Target, magnesium-dependent phosphatase 1-like isoform X1 from Planococcus citri (possibly a single domain of it): MSYNEKLIVFDLDYTLWPLHVDECATPFSTNQQNRAVMDNFGRVCYLYSDTLKILSFLKKKNYTIAIASRAENICGSYQLLQLFGIADYFRYKEIYPGSKVQHFTVLRAKSNVDYKDIIFFDNDGRNIRDVQKLGVNCVLLTEEISFKFILSILNPKKKK

Starting design, a 64-residue minibinder: QKRLPTDEMIDAFRKLIGFSNADPGNEKAKRLLDEFMEAFDGGSPKVYSVANQMVAYVEKLEAQ

A model of the two together, with the target as the first chain:
């Protein structure tokens, strides 16, 4: 039996969901009739279409999954993870302002996974530049995350 | 001089991140965070000296 020793790290805002938590009105809640997640002004919050499928697949394949987020609204970020029902997919949740080099220092120490065995998905090129200098396998998202794209990264059967 | 366990170093580091975010003008916190990250990522034995300084400083900040 083989174990997956890689650590897969996700940003949150515009990586797993199309919103900035720091621009939302907190607290978040769930509408009782349709189960929609809403901010305090009643604006509906969504995950990207494939977020649940991706996280479920990674968990089923025994990948260790983590968050690295620079959000200032730390409590709101945790609340959204809980309301969307995705909090338990993440073994590690590093959510606080500052350079993501700080987040990855903690992740390496907590996970005991070397940077070269970490895969990091983020939509912000500044974070990618900072983190790739550590030797992390960074993937810049230029489109909404999709299951097909994640599979292409994890199983790189490239023609070249 | 003390070789702190990694768990103690990281606990102090996370606390110092919190203090630095709560007080952006705290230049000592910023310098210690940077020094720790550089030493830890580089595998430098300086990491233990920096970690001891971080723990002492975090204890000082917690006492305030």
């Amino acid at each position: 039996m083989s174990y997956n020793e890689k650590l897969i790290v996700f940003d949150l805002d515009y990586t797993l969901w199309p919103l900035h938590v720091d621009e939302c009105a907190t607290p978040f809640s769930t509408n009782q009739q349709n189960r929609a997640v809403m901010d305090n002004f009643g604006r509906v919050c969504y995950l990207y279409s494939d977020t649940l499928k991706i996280l479920s697949f990674l968990k089923k394949k025994n990948y260790t999954i983590a968050i690295a987020s620079r959000a200032e609204n730390i409590c709101g970020s945790y609340q959204l993870l809980q309301l969307f029902g995705i909090a338990d997919y993440f073994r590690y949740k590093e959510i606080y302002p500052g350079s993501k080099v700080q987040h990855f220092t903690v992740l390496r120490a907590k996970s005991n996974v070397d940077y070269k065995d970490i895969i990091f998905f983020d939509n912000d090129g500044r974070n990618i530049r900072d983190v790739q200098k550590l030797g992390v396998n960074c993937v810049l998202l230029t489109e909404e995350i999709s299951f097909k794209f994640i599979l292409s990264i994890l199983n790189p059967k490239k023609k070249k | 001089q003390k070789r702190l366990p990694t768990d103690e170093m990281i606990d102090a580091f996370r606390k110092l991140i919190g203090f630095s975010n709560a007080d952006p003008g705290n230049e000592k916190a910023k310098r210690l965070l940077d020094e720790f990250m550089e030493a830890f990522d580089g595998g430098s034995p300086k990491v233990y000296s920096v970690a001891n300084q971080m723990v002492a400083y975090v204890e000082k900040l917690e006492a305030q």

The target site consists of Val101, Gln102, Thr105, Val106, Arg108, Ala109, Lys110 and Leu134 in helices, Glu94 in a strand, and Tyr96, Pro97 and Tyr115 in loops. All structures and binding effects described here are computed, not measured. The starting design, which cannot be placed on the target with confidence, is the first running best. Each mutant is made from the running best and compared with it. Substitutions are always in the binder.

## Ile10 to Tyr

Is Ile10 to Tyr, in the first helix, predicted to make the binder less effective?

Result: Yes, less effective. The binder has no reliable placement with either the branched hydrocarbon or the larger aromatic side chain, so contacts cannot explain the loss. Ile10 stays.

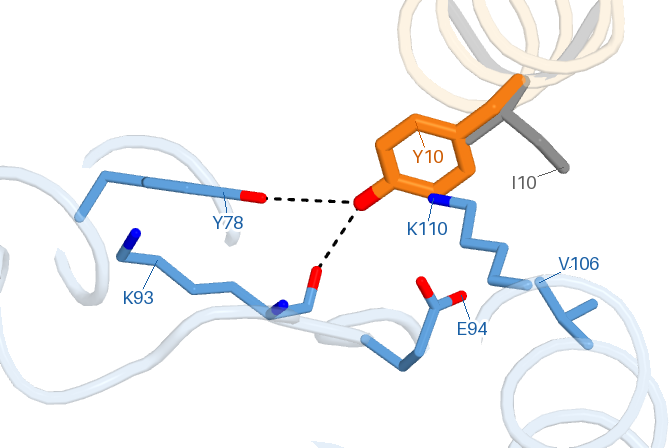
Ile10 to Tyr, with the old binder laid onto the new pose, the old side chain gray, the new one orange, and target residues including Glu94, Val106 and Lys110 blue. Dashes in these pictures mark polar contacts in a single prediction; the description keeps to bonds found in a majority of the models.

## Met37 to Ala

Should Met37 to Ala, in the second helix, be expected to bind worse than the running best?

Result: No, it is predicted to bind better. The binder now settles into a definite pose, with Ala37 grazing the target's Val101 and Thr105. So light a touch suggests that the benefit comes from making room: the long methionine may keep the helix from lying close. This mutant becomes the running best.

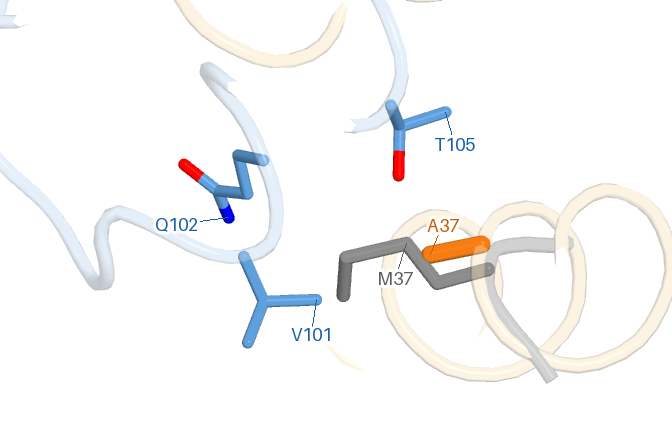
Met37 to Ala beside the target's Val101, Gln102 and Thr105.

## Ser49 to Asp

What is the predicted effect on binding of Ser49 to Asp, in the third helix?

Result: Neutral. Neither serine nor aspartate keeps up a contact with the target, so the added negative charge apparently has little to act on. Ser49 is retained.

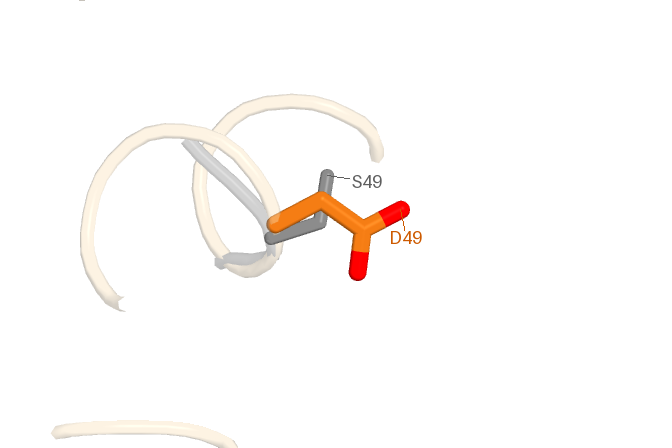
Ser49 to Asp, with no target residue near enough to draw.

## Ile10 to Leu

Is Ile10 to Leu a predicted gain, a loss or neutral for binding?

Result: A large loss. In the running best, Ile10 rests against the target's Val106 and Ala109, a small nonpolar patch. With leucine, the pose becomes uncertain. Leucine is the same size but branches farther from the backbone, so shape probably matters here as well as hydrophobicity. That would also fit the earlier loss with tyrosine. Ile10 stays.

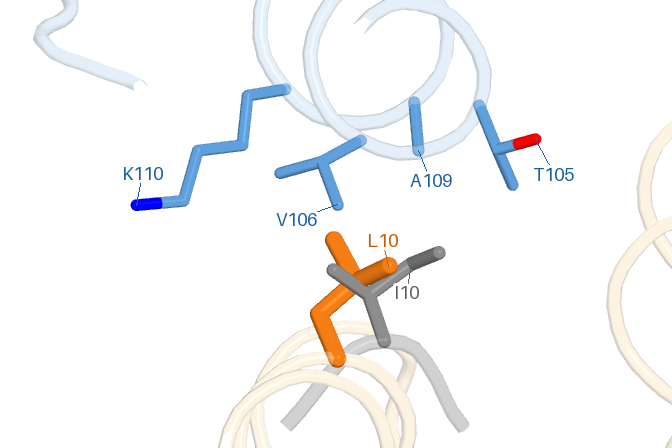
Ile10 to Leu near the target's Thr105, Val106, Ala109 and Lys110.

## Asn21 to Tyr

Does Asn21 to Tyr, in the first helix, weaken the modelled binding?

Result: Yes, it is weaker. Asn21 lies against the target's Pro97 and hydrogen-bonds to its backbone, while the mutant has no dependable pose. Tyrosine can also donate a hydrogen bond, but its hydroxyl sits at the far end of a rigid ring and probably cannot stand in for the short amide. Asn21 is kept.

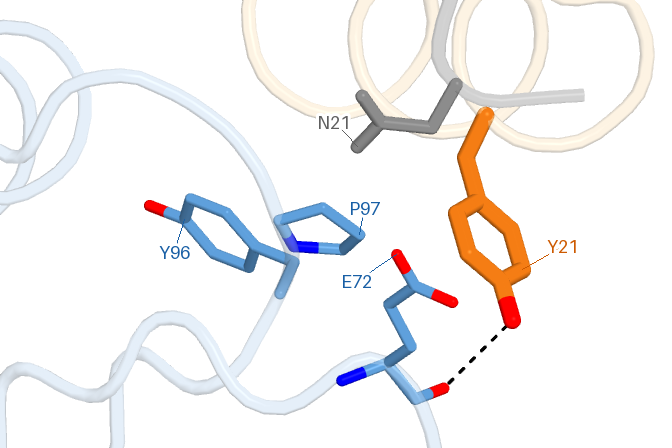
Asn21 to Tyr near the target's Glu72, Tyr96 and Pro97.

## Ile17 to Leu

Would Ile17 to Leu, in the first helix, be expected to bind worse than the running best?

Result: Yes, it is predicted to bind far worse. Ile17 fits against the target's Tyr96 and Gln102, and leucine leaves the binder's placement in doubt. An aromatic ring is a good partner for either hydrocarbon, so the likely difference is again where the side chain branches. Ile17 remains.

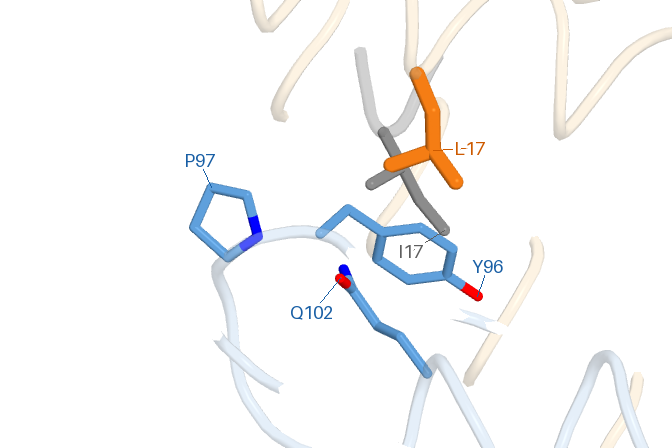
Ile17 to Leu beside the target's Tyr96, Pro97 and Gln102.

## Phe40 to Thr

How does Phe40 to Thr, in the second helix, affect predicted binding?

Result: Negatively. Phe40 covers the target's Thr105 and Ala109, short side chains that leave room for a broad ring. With threonine, no convincing pose emerges. Being smaller and partly polar, it probably cannot cover the same surface, and it is also less suited to a helix. Phe40 stays.

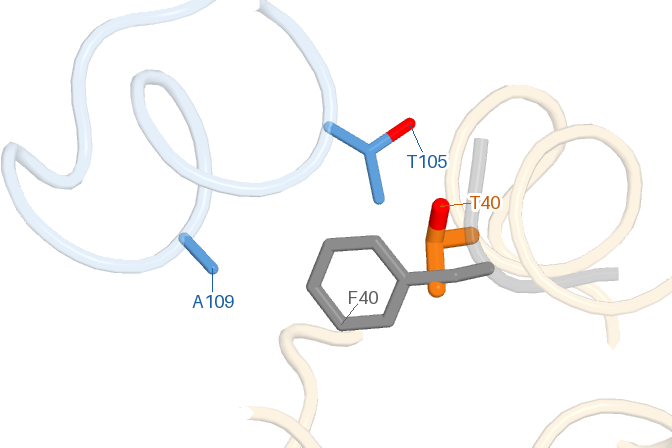
Phe40 to Thr beside the target's Thr105 and Ala109.

## Phe13 to Asn

For predicted binding, would you label Phe13 to Asn, in the first helix, a gain, a loss or neutral?

Result: A large loss. Phe13 spreads across the target's Gln102, Thr105 and Val106, and the mutant cannot be placed reliably. Asparagine probably leaves a gap and brings a polar amide to a spot that suits a wide, nonpolar face. Phe13 is retained.

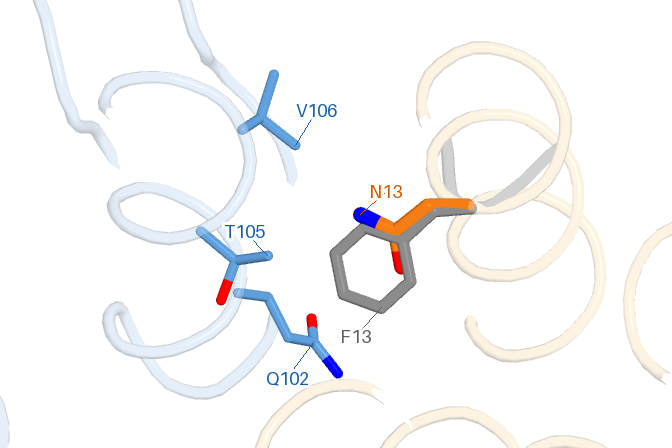
Phe13 to Asn, with the mutant laid onto the earlier design's pose by the target's Gln102, Thr105 and Val106.

## Phe40 to Gln

Is the binder predicted to be less effective with Phe40 to Gln?

Result: Yes, much less effective. The ring that lies on the target's Thr105 and Ala109 is gone, and so is confidence in the pose. Glutamine reaches farther than threonine and sits comfortably in helices, yet it also loses. Together, these mutants suggest a need for nonpolar bulk. Phe40 stays.

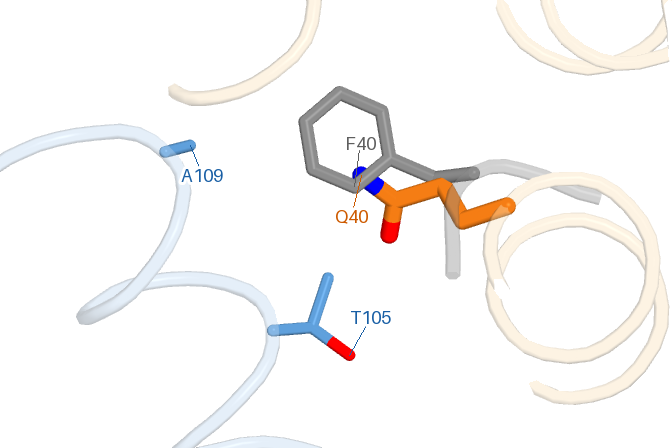
Phe40 to Gln, with the mutant laid onto the earlier design's pose by the target's Thr105 and Ala109.

## Asn21 to Phe

Should we expect Asn21 to Phe to bind worse than the running best?

Result: Yes, it is predicted to bind worse. The pose becomes uncertain, as it does with tyrosine. Aromatic rings often stack well on proline, but phenylalanine's side chain cannot replace the hydrogen bond to the backbone of the target's Pro97. Both losses suggest that a compact polar group suits this loop better than a ring. Asn21 is kept.

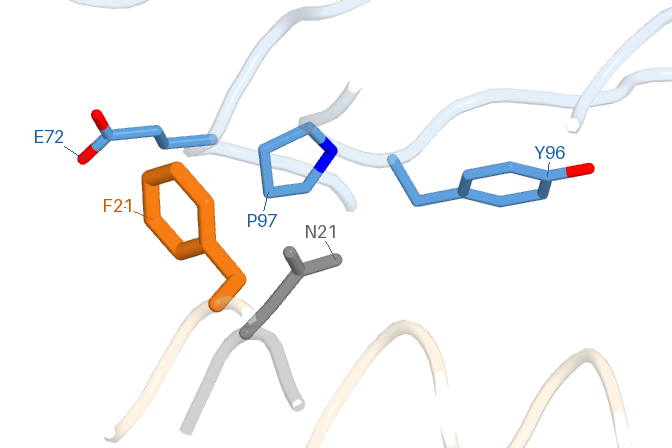
Asn21 to Phe near the target's Glu72, Tyr96 and Pro97.

## Phe36 to Ile

What effect is Phe36 to Ile, in the second helix, predicted to have on binding?

Result: Strongly negative. Phe36 only brushes the target's Thr105, yet with isoleucine the binder has no settled placement. That faint contact does not explain so large a loss. The ring may also support the packing of the binder's own helices. Phe36 remains.

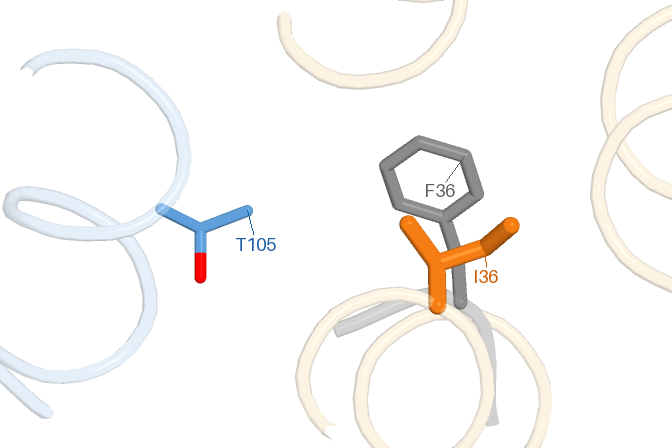
Phe36 to Ile beside the target's Thr105.

## Arg14 to Lys

Does Arg14 to Lys, in the first helix, count as a gain, a loss or neutral in predicted binding?

Result: A large gain. Both side chains form a salt bridge with the target's Glu94, lean on Val106 and lie near the like charge of Lys110. The unchanged contacts do not account for the improvement, though lysine's smaller charged tip may fit more easily among these neighbors. The mutant becomes the running best, carrying Ala37 and Lys14.

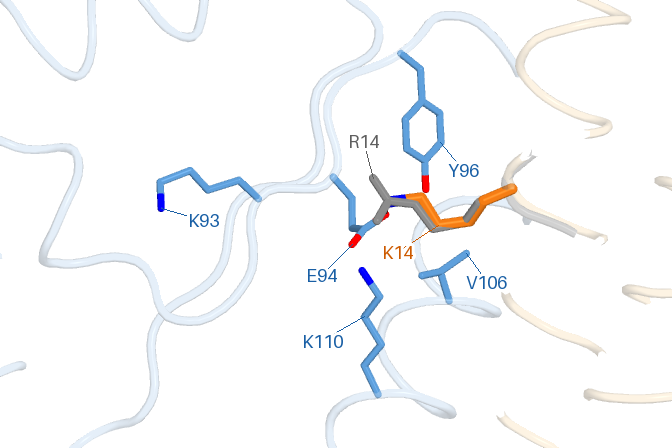
Arg14 to Lys among target residues including Glu94, Val106 and Lys110.

## Phe13 to Ile

Does Phe13 to Ile make the binder less effective in the predictions?

Result: Yes, far less effective. Phe13 lies across the target's Gln102, Thr105 and Val106, whereas the mutant's position is unclear. Isoleucine is nonpolar, so the earlier loss with asparagine is unlikely to reflect polarity alone. Both replacements lack the ring's broad, flat face, which seems to be what this surface needs. Phe13 stays.

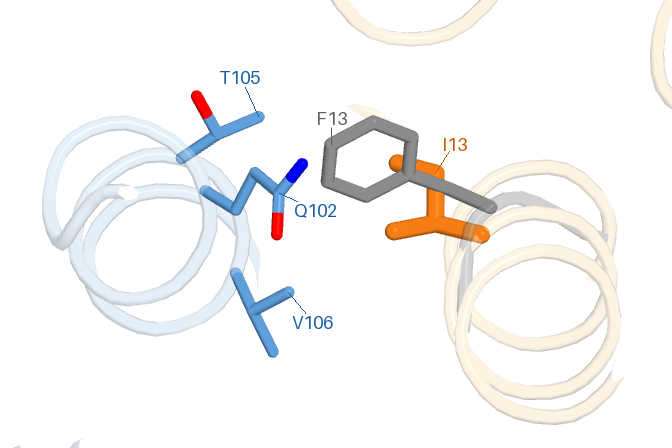
Phe13 to Ile, with the mutant laid onto the earlier design's pose by the target's Gln102, Thr105 and Val106.

## Arg3 to Lys

Is Arg3 to Lys, in a loop near the binder's N-terminus, expected to bind worse than the running best?

Result: No, it is predicted to bind about the same. Neither residue has a lasting contact with the target, and the charge is preserved. The exchange that matters at position 14 makes little difference here, presumably because it lies outside the interface. Arg3 is retained.

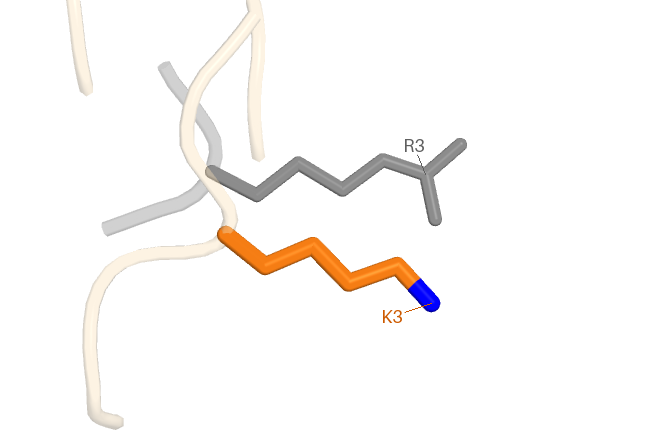
Arg3 to Lys, with no target residue close enough to show.

## Asp41 to Asn

How would you sum up the predicted effect on binding of Asp41 to Asn, in the second helix?

Result: Strongly positive. Asp41 hydrogen-bonds to the target's Thr105 and Tyr115, rests on the Tyr115 side chain and makes a backbone hydrogen bond to Arg108. Asn41 loses the Arg108 bond, keeps the rest and gains contact with Leu134.

A neutral amide is easier to shield from water than a charged carboxylate, which may let it nestle against the nonpolar leucine while still making hydrogen bonds. Asn41 joins Ala37 and Lys14 in the new running best.

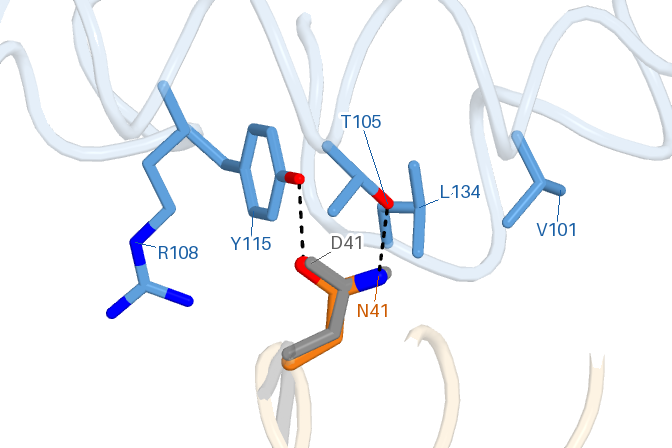
Asp41 to Asn among the target's Val101, Thr105, Arg108, Tyr115 and Leu134.

## Leu33 to Glu

Which label fits the predicted binding of Leu33 to Glu, in the second helix: gain, loss or neutral?

Result: A large loss. Leu33 makes only glancing contact with the target's Gln102, while Glu33 forms a hydrogen bond to it, so the contacts alone do not explain the outcome. The cost of partly burying a charge, or of losing leucine's packing within the binder, may outweigh the new bond. Leu33 stays.

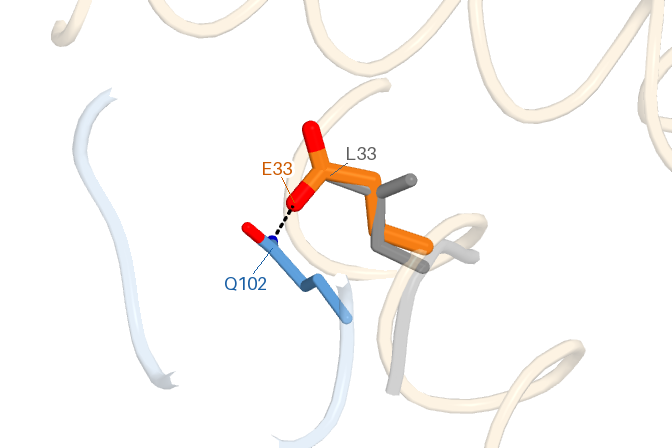
Leu33 to Glu beside the target's Gln102.

## Phe13 to Tyr

Is Phe13 to Tyr predicted to leave the binder less effective?

Result: No, about equally effective. Tyrosine covers the target's Gln102, Thr105 and Val106 just as phenylalanine does, and its hydroxyl adds no hydrogen bond to the target. Set beside the losses with asparagine and isoleucine, this points to the aromatic ring as the important feature. Phe13 is kept.

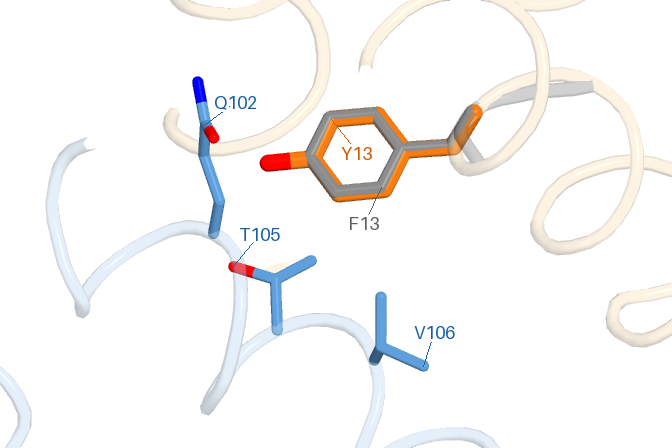
Phe13 to Tyr against the target's Gln102, Thr105 and Val106.

## What the predictions favor

The best design overall carries Arg14 to Lys, Met37 to Ala and Asp41 to Asn. It is predicted to bind far better than the starting design, and its interface is modelled with confidence.

Final design: QKRLPTDEMIDAFKKLIGFSNADPGNEKAKRLLDEFAEAFNGGSPKVYSVANQMVAYVEKLEAQ

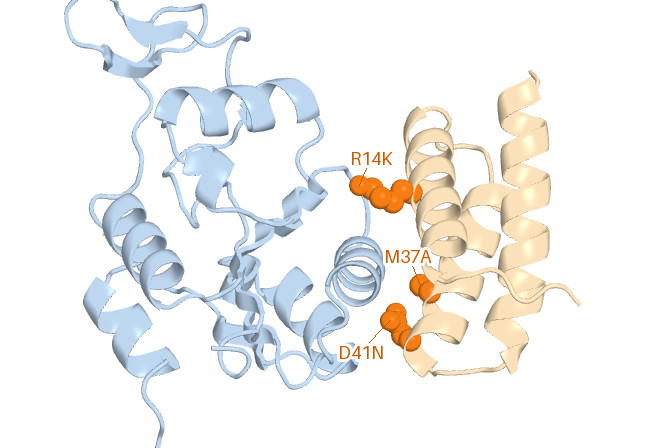
The whole final complex, with the target pale blue, the binder pale orange and the side chains that differ from the start as orange spheres.

The predictions favor closely fitted nonpolar side chains against the target helix that carries Gln102, Thr105, Val106 and Ala109. On the binder's first helix, that means isoleucine at positions 10 and 17, the latter also meeting the target's Tyr96, and phenylalanine or tyrosine at 13. Binder Thr6 also rests on the target's Ala109, though it is untested. On the second helix, the predictions favor phenylalanine at 36 and 40, both now firmly against the target's Thr105, a small alanine at 37 and leucine over glutamate at 33.

Around this patch, they favor specific polar partners: binder Lys14 for the target's Glu94, Asn21 for the backbone of Pro97, and a neutral Asn41 for Thr105 and Tyr115, next to Leu134. Binder positions 3 and 49 lie outside the interface and are indifferent to the substitutions tried.

The predictions argue against swapping the isoleucines for leucine, giving up the rings at 13, 36 or 40, placing a ring at 10 or 21, crowding position 37, and putting a negative charge at 33 or 41. On this surface, a chemically similar residue can change predicted binding greatly, and an extra hydrogen bond does not guarantee a gain.